Designing a minibinder against a carboxypeptidase regulatory-like domain protein

The target was a carboxypeptidase regulatory-like domain-containing protein from Alcaligenaceae, and the sequence used may be just one domain of it. The site combined a largely hydrophobic helical stretch near its N-terminus with several loops bearing aromatic and polar side chains.

Target sequence: MQKTYHFDPKVIKQFMLTSAIAFGLYAGTQNMVQAQVQPQTYNQSNESIQYITGGFGNSEQNEIKAQSSNYNVHLTFADNAGAYLGNVQVVVTNQHNQSVFEASDTGPLLYIKLPDGTYNLKATYNNQTQSNTFRLQGNARVSNVIRWAPGN

Starting design, a minibinder of 90 residues: SEEAKKIYQEILKILEQIYRKLRQIMKALRVIQKDLKKMYEEAKEDGDDDAAEQAEFLLNIVNTYISIVSDIIIALFAMHFATQQALDNQ

Structure prediction before any mutation:
């Protein structure tokens, strides 16, 4: 098997520098006239899971909620004082402890379309993990508000 | 007062703009992180220790940027909540 030269350290360094600069300039110049959130796809093996997440502010939350019928798992992340939380790491596993969905940087809203089955969801915020198990069958929908204590 | 309401509403709009930009930066950092993890694993599989060390070095830099952006986003949520509470009290 012939190895390629894309592992050249100089090429890796140049790729990273160029990518970081390009993404920084792109994000800094993007027009923010209207907030929009879009469905995303999580792919693993032969499975494709649709989800949508975000909701910083009322406009973005309303955009996500308008799409709620496309998803059978509806999660909201908040603290006990009622503040909405972002930066939630989510892992969903099946009955064999195999990961079927993972997402970083989720919240305050996270809507997921999962096939029928029994799942365990772990949500981590500020190094504190909460877990629950749920079952989806037919047209069932799961809605949950997951809460963490406010910071010290 | 009406002047305080206007100021709080403007702050909320600015926070939302900053958040959207940081969210896009975080998305790009995660793509780069995934690419670097792949390069590291391929270098280790090939026994190329020099390439693996350079991928790991770049991964440490990207992970630091991700951590910084994550902390800023957490602060934005706290500021948004406090500002919204102040607005509601007007």
């Amino acid at each position: 098997m012939q190895k390629t030269y894309h592992f050249d350290p100089k090429v890796i360094k140049q790729f990273m520098l160029t990518s970081a600069i390009a993404f920084g300039l792109y994000a800094g110049t993007q027009n923010m006239v209207q907030a929009q959130v879009q469905p995303q796809t999580y792919n693993q093996s032969n499975e494709s899971i649709q989800y949508i997440t975000g909701g910083f502010g009322n406009s973005e939350q309303n955009e996500i909620k308008a799409q709620s019928s496309n998803y059978n798992v509806h999660l909201t992340f908040a603290d006990n004082a009622g503040a909405y939380l972002g930066n939630v790491q989510v892992v969903v596993t099946n009955q064999h402890n195999q990961s079927v969905f993972e997402a970083s940087d989720t919240g305050p809203l996270l809507y997921i379309k999962l096939p029928d089955g029994t799942y365990n969801l772990k949500a981590t915020y500020n190094n504190q993990t909460q877990s629950n198990t749920f079952r989806l069958q037919g047209n069932a929908r799961v809605s949950n508000v997951i809460r963490w204590a406010p910071g010290n | 007062s009406e002047e305080a309401k206007k100021i709080y509403q403007e702050i909320l709009k600015i926070l939302e703009q900053i958040y959207r930009k940081l969210r896009q930066i975080m998305k790009a950092l995660r793509v780069i992180q995934k690419d670097l993890k792949k390069m590291y694993e391929e270098a280790k599989e090939d026994g190329d220790d020099d390439a693996a060390e350079q991928a790991e070095f770049l991964l440490n830099i990207v992970n630091t940027y991700i951590s910084i952006v994550s902390d800023i986003i957490i602060a934005l949520f706290a500021m948004h909540f406090a500002t919204q509470q102040a607005l509601d009290n007007q």

Nothing was measured in a lab: every structure was predicted, and every effect was judged from the modelled interface.

The binder began with two helices against the target. Its Leu15, Glu16, Tyr19, Leu76, Phe77 and His80 gathered around target Phe56, while its Ser70, Ile73 and Ile74 met target Asn87. Binder Arg23 and Arg30 formed salt bridges with target Glu60 and Asp105, respectively. Each variant was built on the current lead and compared with it, beginning with this design.

The first variant combined A51E and F81Y in the second helix, and predicted binding was essentially unchanged. Binder Ala51 had only grazed target Phe7. Glutamate there formed a salt bridge with target Lys10 and packed on Val11, but also came near the like charge of Asp8. Binder Phe81 had rested on target Gly82 and Ala83, whereas tyrosine kept Ala83 and hydrogen-bonded to the backbone of target Ala81. Gains and costs may have cancelled, and neither change was kept.

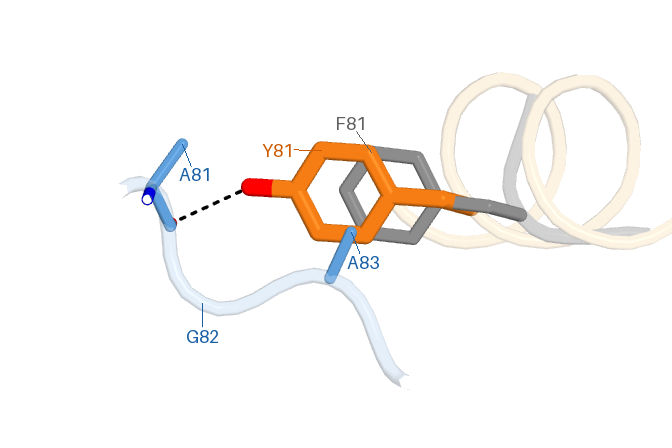
F81Y beside target Ala81, Gly82 and Ala83, with the old side chain in gray, the new one in orange and target residues in blue. Throughout, dashed lines are the polar contacts of just the one model drawn; the text goes by what most predictions agree on, which may be fewer bonds.

With F77L and H80P, the predicted effect was strongly negative. Binder Phe77 had lain against target Phe56, Leu85, Gly86 and Pro108, with His80 also on Phe56, and the variant could not be placed reliably on the target. Leucine offers less surface than an aromatic ring, and proline disrupts helical hydrogen bonding, so either could have contributed.

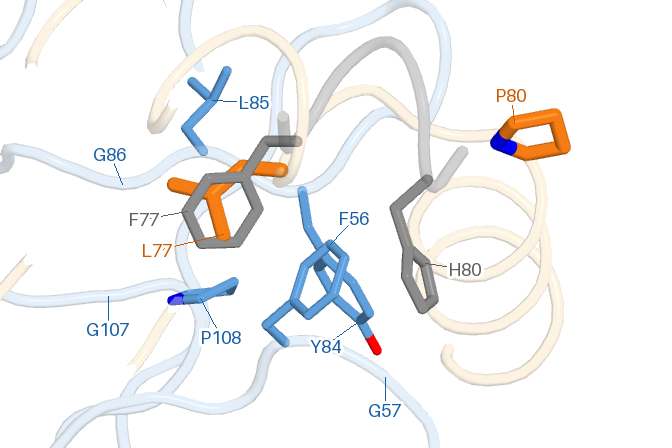
F77L and H80P near target Phe56, Leu85, Gly86 and Pro108.

E42I scored about level with the current lead. Neither glutamate nor isoleucine at this first-helix position made a lasting contact with the target, which may be why losing the charge mattered little. The binder did shift, with its Ile32 leaving target Ser19 and its Ile74 leaving Asn87. The change was not retained.

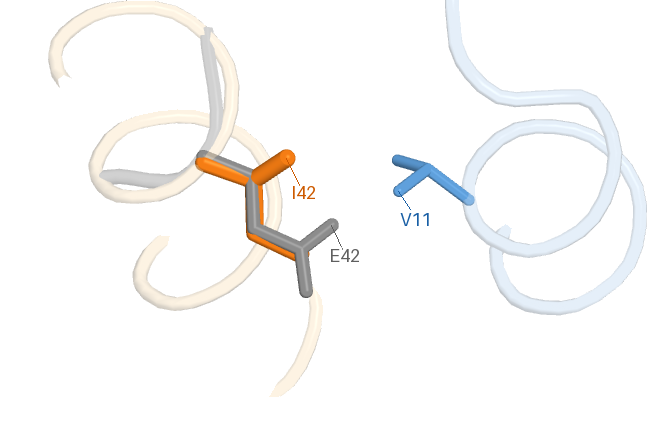
E42I near target Val11, with the old binder overlaid on the new pose.

The L76S variant was expected to be a weaker binder. Serine still touched target Phe56, as leucine had, but a small polar side chain is probably a poorer partner for an aromatic ring. Further back along the second helix, binder Ser70 lost its backbone hydrogen bond to target Asn87, and Ile73 lost its packing there.

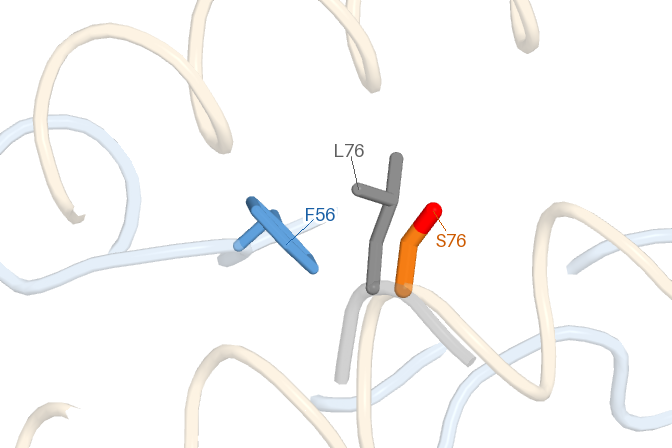
L76S next to target Phe56.

Pairing A28F with E42L left predicted binding about the same. In the binder's first helix, Ala28 had packed on target Phe23, and the larger phenylalanine met Ala22 instead. Position 42 again had no persistent partner. The added bulk seemed only to trade one hydrophobic contact for another, and the starting design remained the lead.

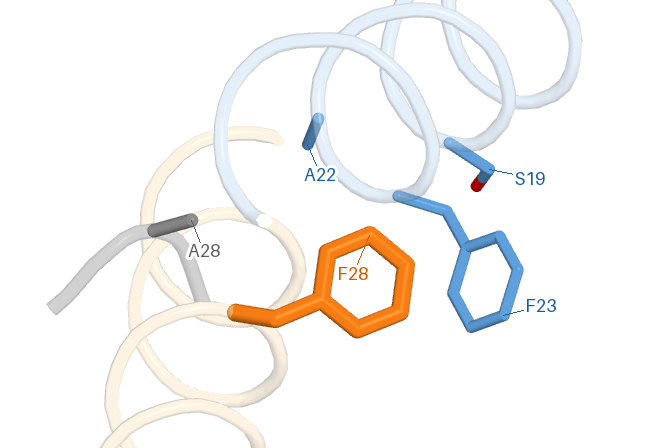
A28F alongside target Ser19, Ala22 and Phe23.

Next came S70P and I73P, which sharply reduced predicted binding. Binder Ser70 had hydrogen-bonded to target Asn87, and Ile73 had packed against the same residue. With the prolines, no dependable binding arrangement emerged. Proline lacks the backbone NH that a helix relies on, so the pair likely distorted this stretch, though their separate effects were unknown.

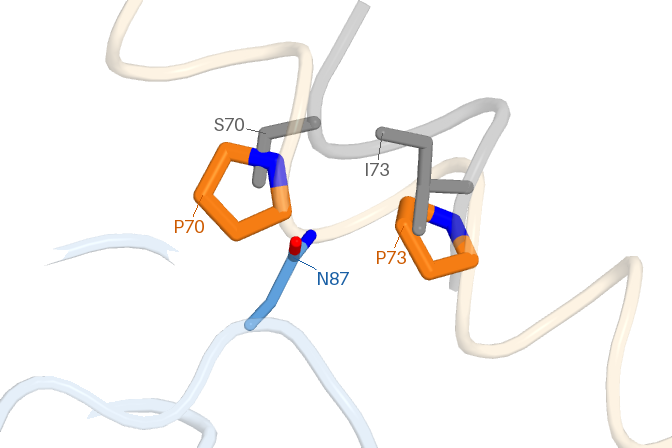
S70P and I73P near target Asn87, with the variant superimposed on the earlier design's pose.

A variant carrying E42K and F77G scored far below the current lead. Its position on the target was uncertain. Glycine removed the entire side chain that had reached target Phe56, Leu85, Gly86 and Pro108, and it also tends to destabilize helices. That made it the likelier cause, since binder Glu42 had no steady partner, but the charge reversal was not tested alone.

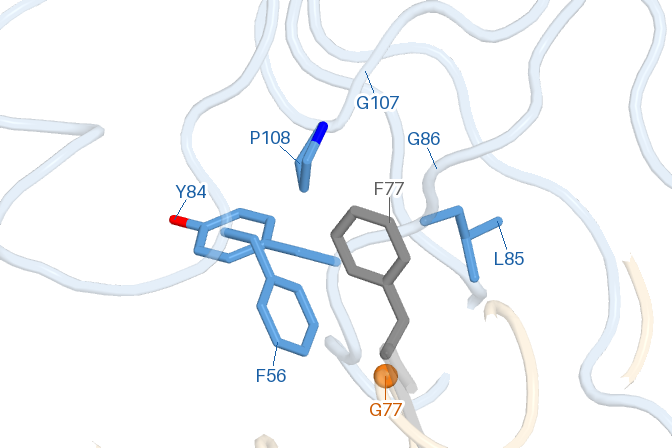
F77G facing target Phe56, Leu85, Gly86 and Pro108.

For F77I on its own, the predicted effect was strongly negative. The binder no longer settled convincingly on the target. Isoleucine is hydrophobic too, but it is shorter and branches close to the backbone. This suggested that spanning the space between target Phe56 and the loops holding Leu85 and Pro108 took the reach and flat shape of a ring.

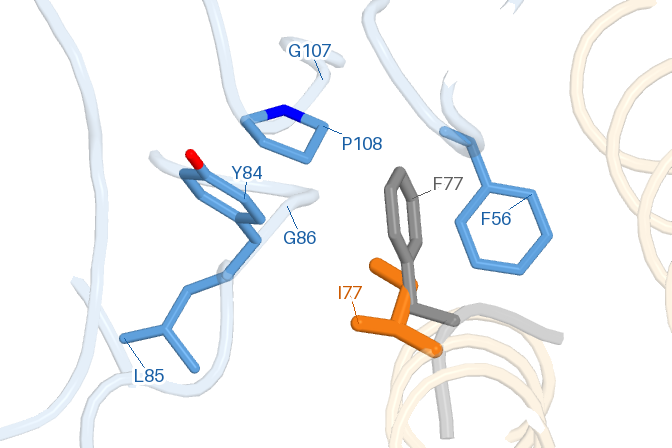
F77I among target Phe56, Leu85, Gly86 and Pro108.

K21W together with F77T reduced predicted binding. Binder Lys21 had merely brushed target Ala27 and Gln30, while tryptophan packed on Val33. Threonine at 77 kept only target Leu85 among the ring's former partners. Binder Ile74 moved from target Asn87 to Tyr125 and Asn126, Leu15 left Phe56, and Ser70 lost its backbone hydrogen bond. The drop was milder than with F77I, perhaps because the new contacts partly compensated, but tryptophan's own contribution could not be separated.

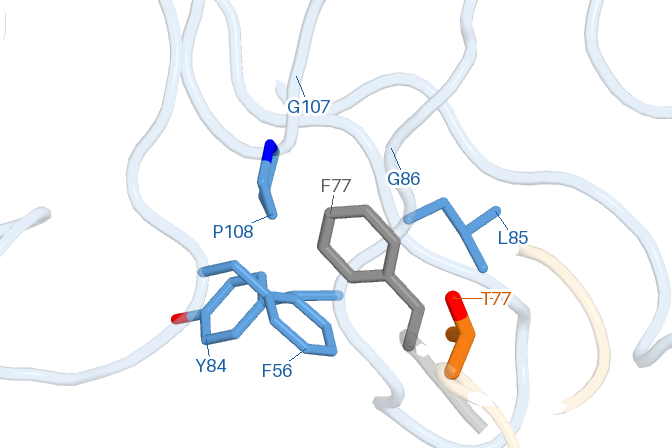
F77T with target Phe56, Leu85, Gly86 and Pro108.

The predicted effect of I25V was neutral. Binder Ile25, in the first helix, had packed on target Ala27. The pose shifted and valine packed on the neighbouring Tyr26, so a slightly smaller hydrophobic residue apparently served about as well. The lead kept its isoleucine.

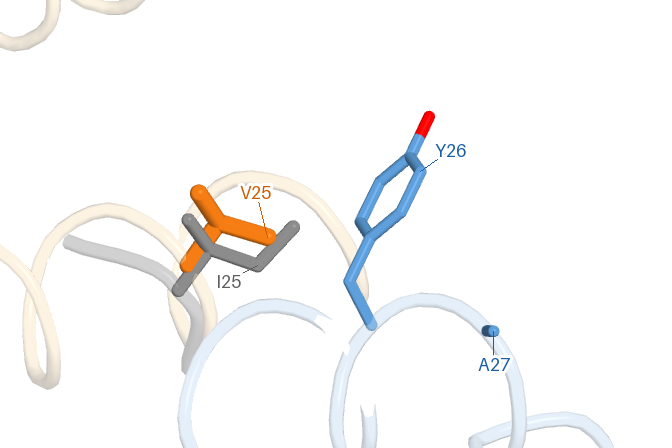
I25V beside target Tyr26 and Ala27.

R30N scored below the current lead. Binder Arg30 had reached from the first helix to form a salt bridge with target Asp105. Asparagine is shorter and uncharged, so it could not reproduce that pairing, and the variant's placement became doubtful. The salt bridge probably helped hold this helix in position.

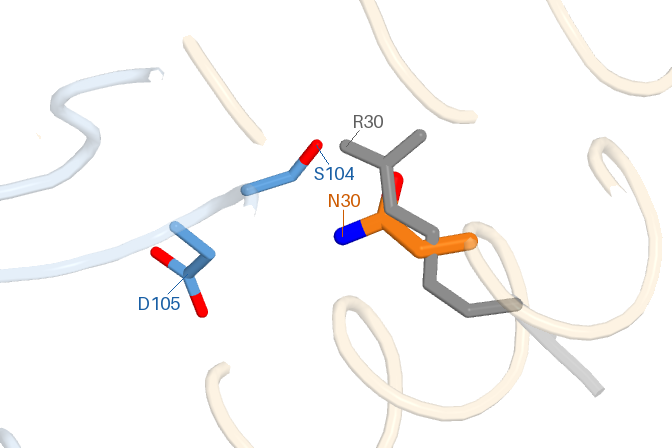
R30N near target Ser104 and Asp105.

With S70K, predicted binding was improved. Lysine kept the backbone hydrogen bond to target Asn87 and replaced serine's other hydrogen bond with packing against that residue. Binder Phe77 also gained contact with target Tyr84, while Ile74 loosened from Asn87. Lysine's long, flexible chain and greater helix preference may have seated the second helix better. This variant became the current lead.

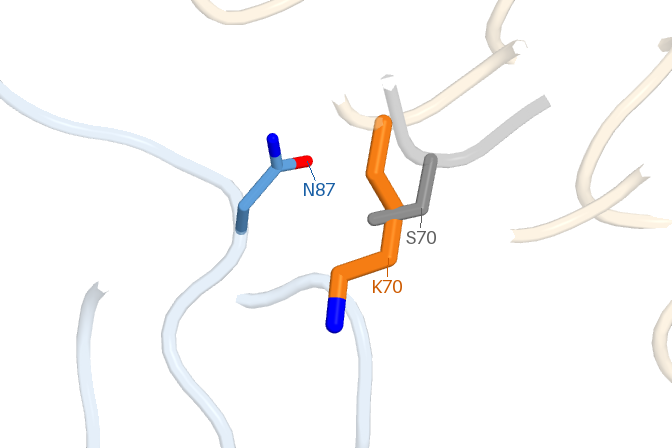
S70K against target Asn87.

Adding M26R and H80K to that lead gave what was expected to be a much weaker binder. Binder Met26 had packed on target Asp105 and His80 on Phe56, but the variant had no well-defined pose. Although arginine could in principle pair with aspartate, it may have crowded binder Arg30, and lysine removed a ring from beside Phe56. Either change might have been responsible.

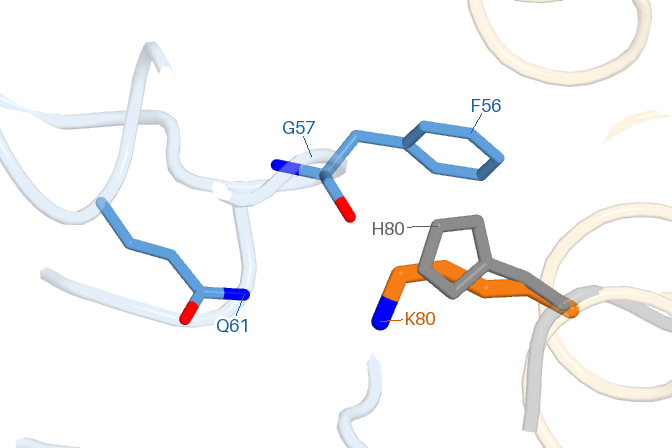
H80K near target Phe56, Gly57 and Gln61.

The combination of K27R and I74A scored above the current lead. Binder Lys27 had lacked a steady partner, and arginine only just reached target Gln40. Binder Ile74 had lightly touched target Asn87 and Tyr125, while alanine retained a faint contact with Asn87. These marginal contacts did not explain the gain. Alanine may have eased crowding or steadied the helix, but neither change was isolated. Both joined S70K in the new lead.

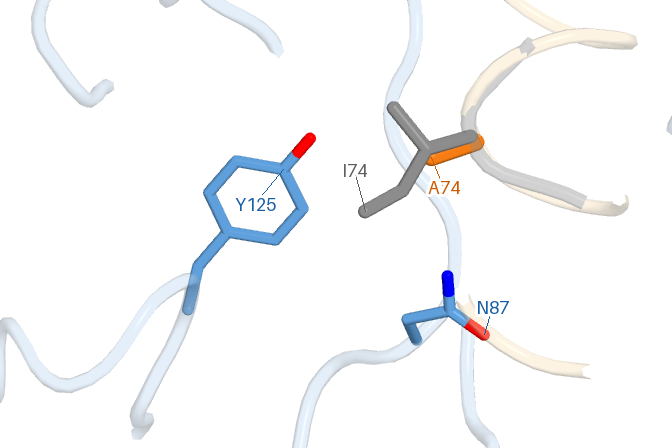
I74A near target Asn87 and Tyr125.

K70F greatly reduced predicted binding. Phenylalanine packed on target Asn87, Tyr125 and Asn126, a wider spread than lysine had reached, but the backbone hydrogen bond to Asn87 disappeared. Serine and lysine had both supported that bond, so the rigid ring may have pushed the helix out of its preferred position. Lys70 stayed.

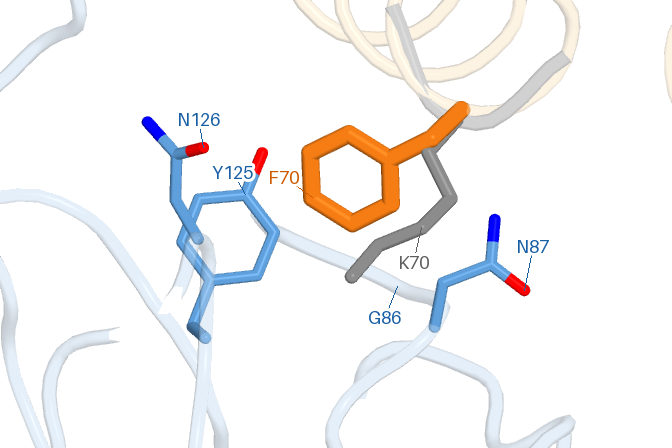
K70F among target Gly86, Asn87, Tyr125 and Asn126.

F77L, this time without a partner change, scored far below the current lead. Leucine held on to target Phe56 and Leu85 but lost Tyr84, Gly86 and Pro108. A new hydrogen bond between binder Lys21 and target Gln30 did not make up the difference. As with isoleucine, an aliphatic side chain seemed unable to cover the surface that phenylalanine did.

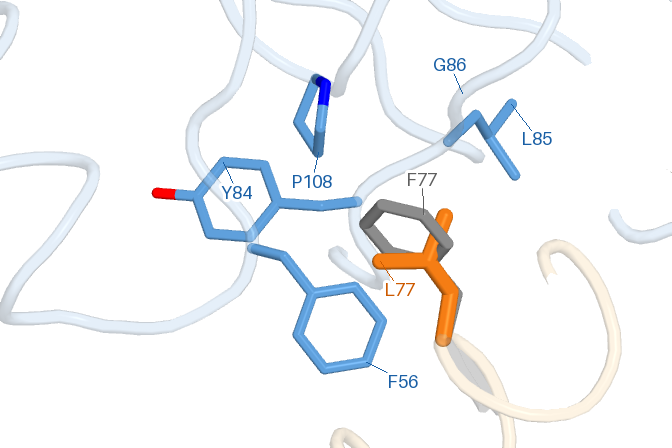
F77L facing target Phe56, Tyr84, Leu85, Gly86 and Pro108.

The best design overall carried K27R, S70K and I74A. It was expected to be a much stronger binder than the starting design, and its interface was predicted with confidence.

Final design: SEEAKKIYQEILKILEQIYRKLRQIMRALRVIQKDLKKMYEEAKEDGDDDAAEQAEFLLNIVNTYISIVKDIIAALFAMHFATQQALDNQ

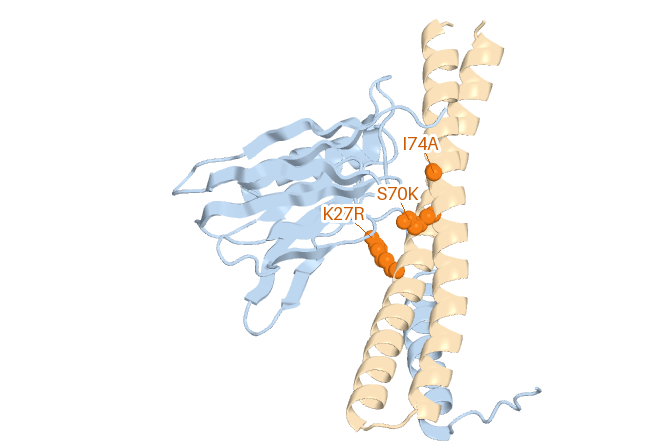
The whole final complex, with the target in pale blue, the binder in pale orange and side chains that differ from the start as orange spheres.

In this model, binder Arg23 had moved from target Glu60 to join Met26 and Arg30 at Asp105. Binder Ala28, Val31, Ile32, Leu36, Met39 and Leu58 lined the target's helical stretch from Val11 to Phe23, where binder Asp35 also hydrogen-bonded to Thr18. Binder Gln54 hydrogen-bonded to the target backbone at His6 and Asp8, and Glu53 paired with target Lys3. Most of these positions were never varied.

For this target, the predictions favored above all a phenylalanine at binder position 77, spanning target Phe56, Tyr84, Leu85, Gly86 and Pro108. They also favored a hydrophobic leucine at 76 against Phe56, a long, positively charged arginine at 30 for Asp105, and a flexible lysine at 70 that packed on Asn87 while preserving the backbone hydrogen bond. Arg27 and Ala74 were supported only as a pair, and Met26 and His80 looked worth keeping, though neither was changed alone. Positions 25, 28, 42, 51 and 81 appeared more tolerant. The choices to avoid, by these predictions, were smaller or aliphatic residues at 77, a small polar one at 76, a short neutral one at 30, a bulky ring at 70 and, probably, prolines in the second helix.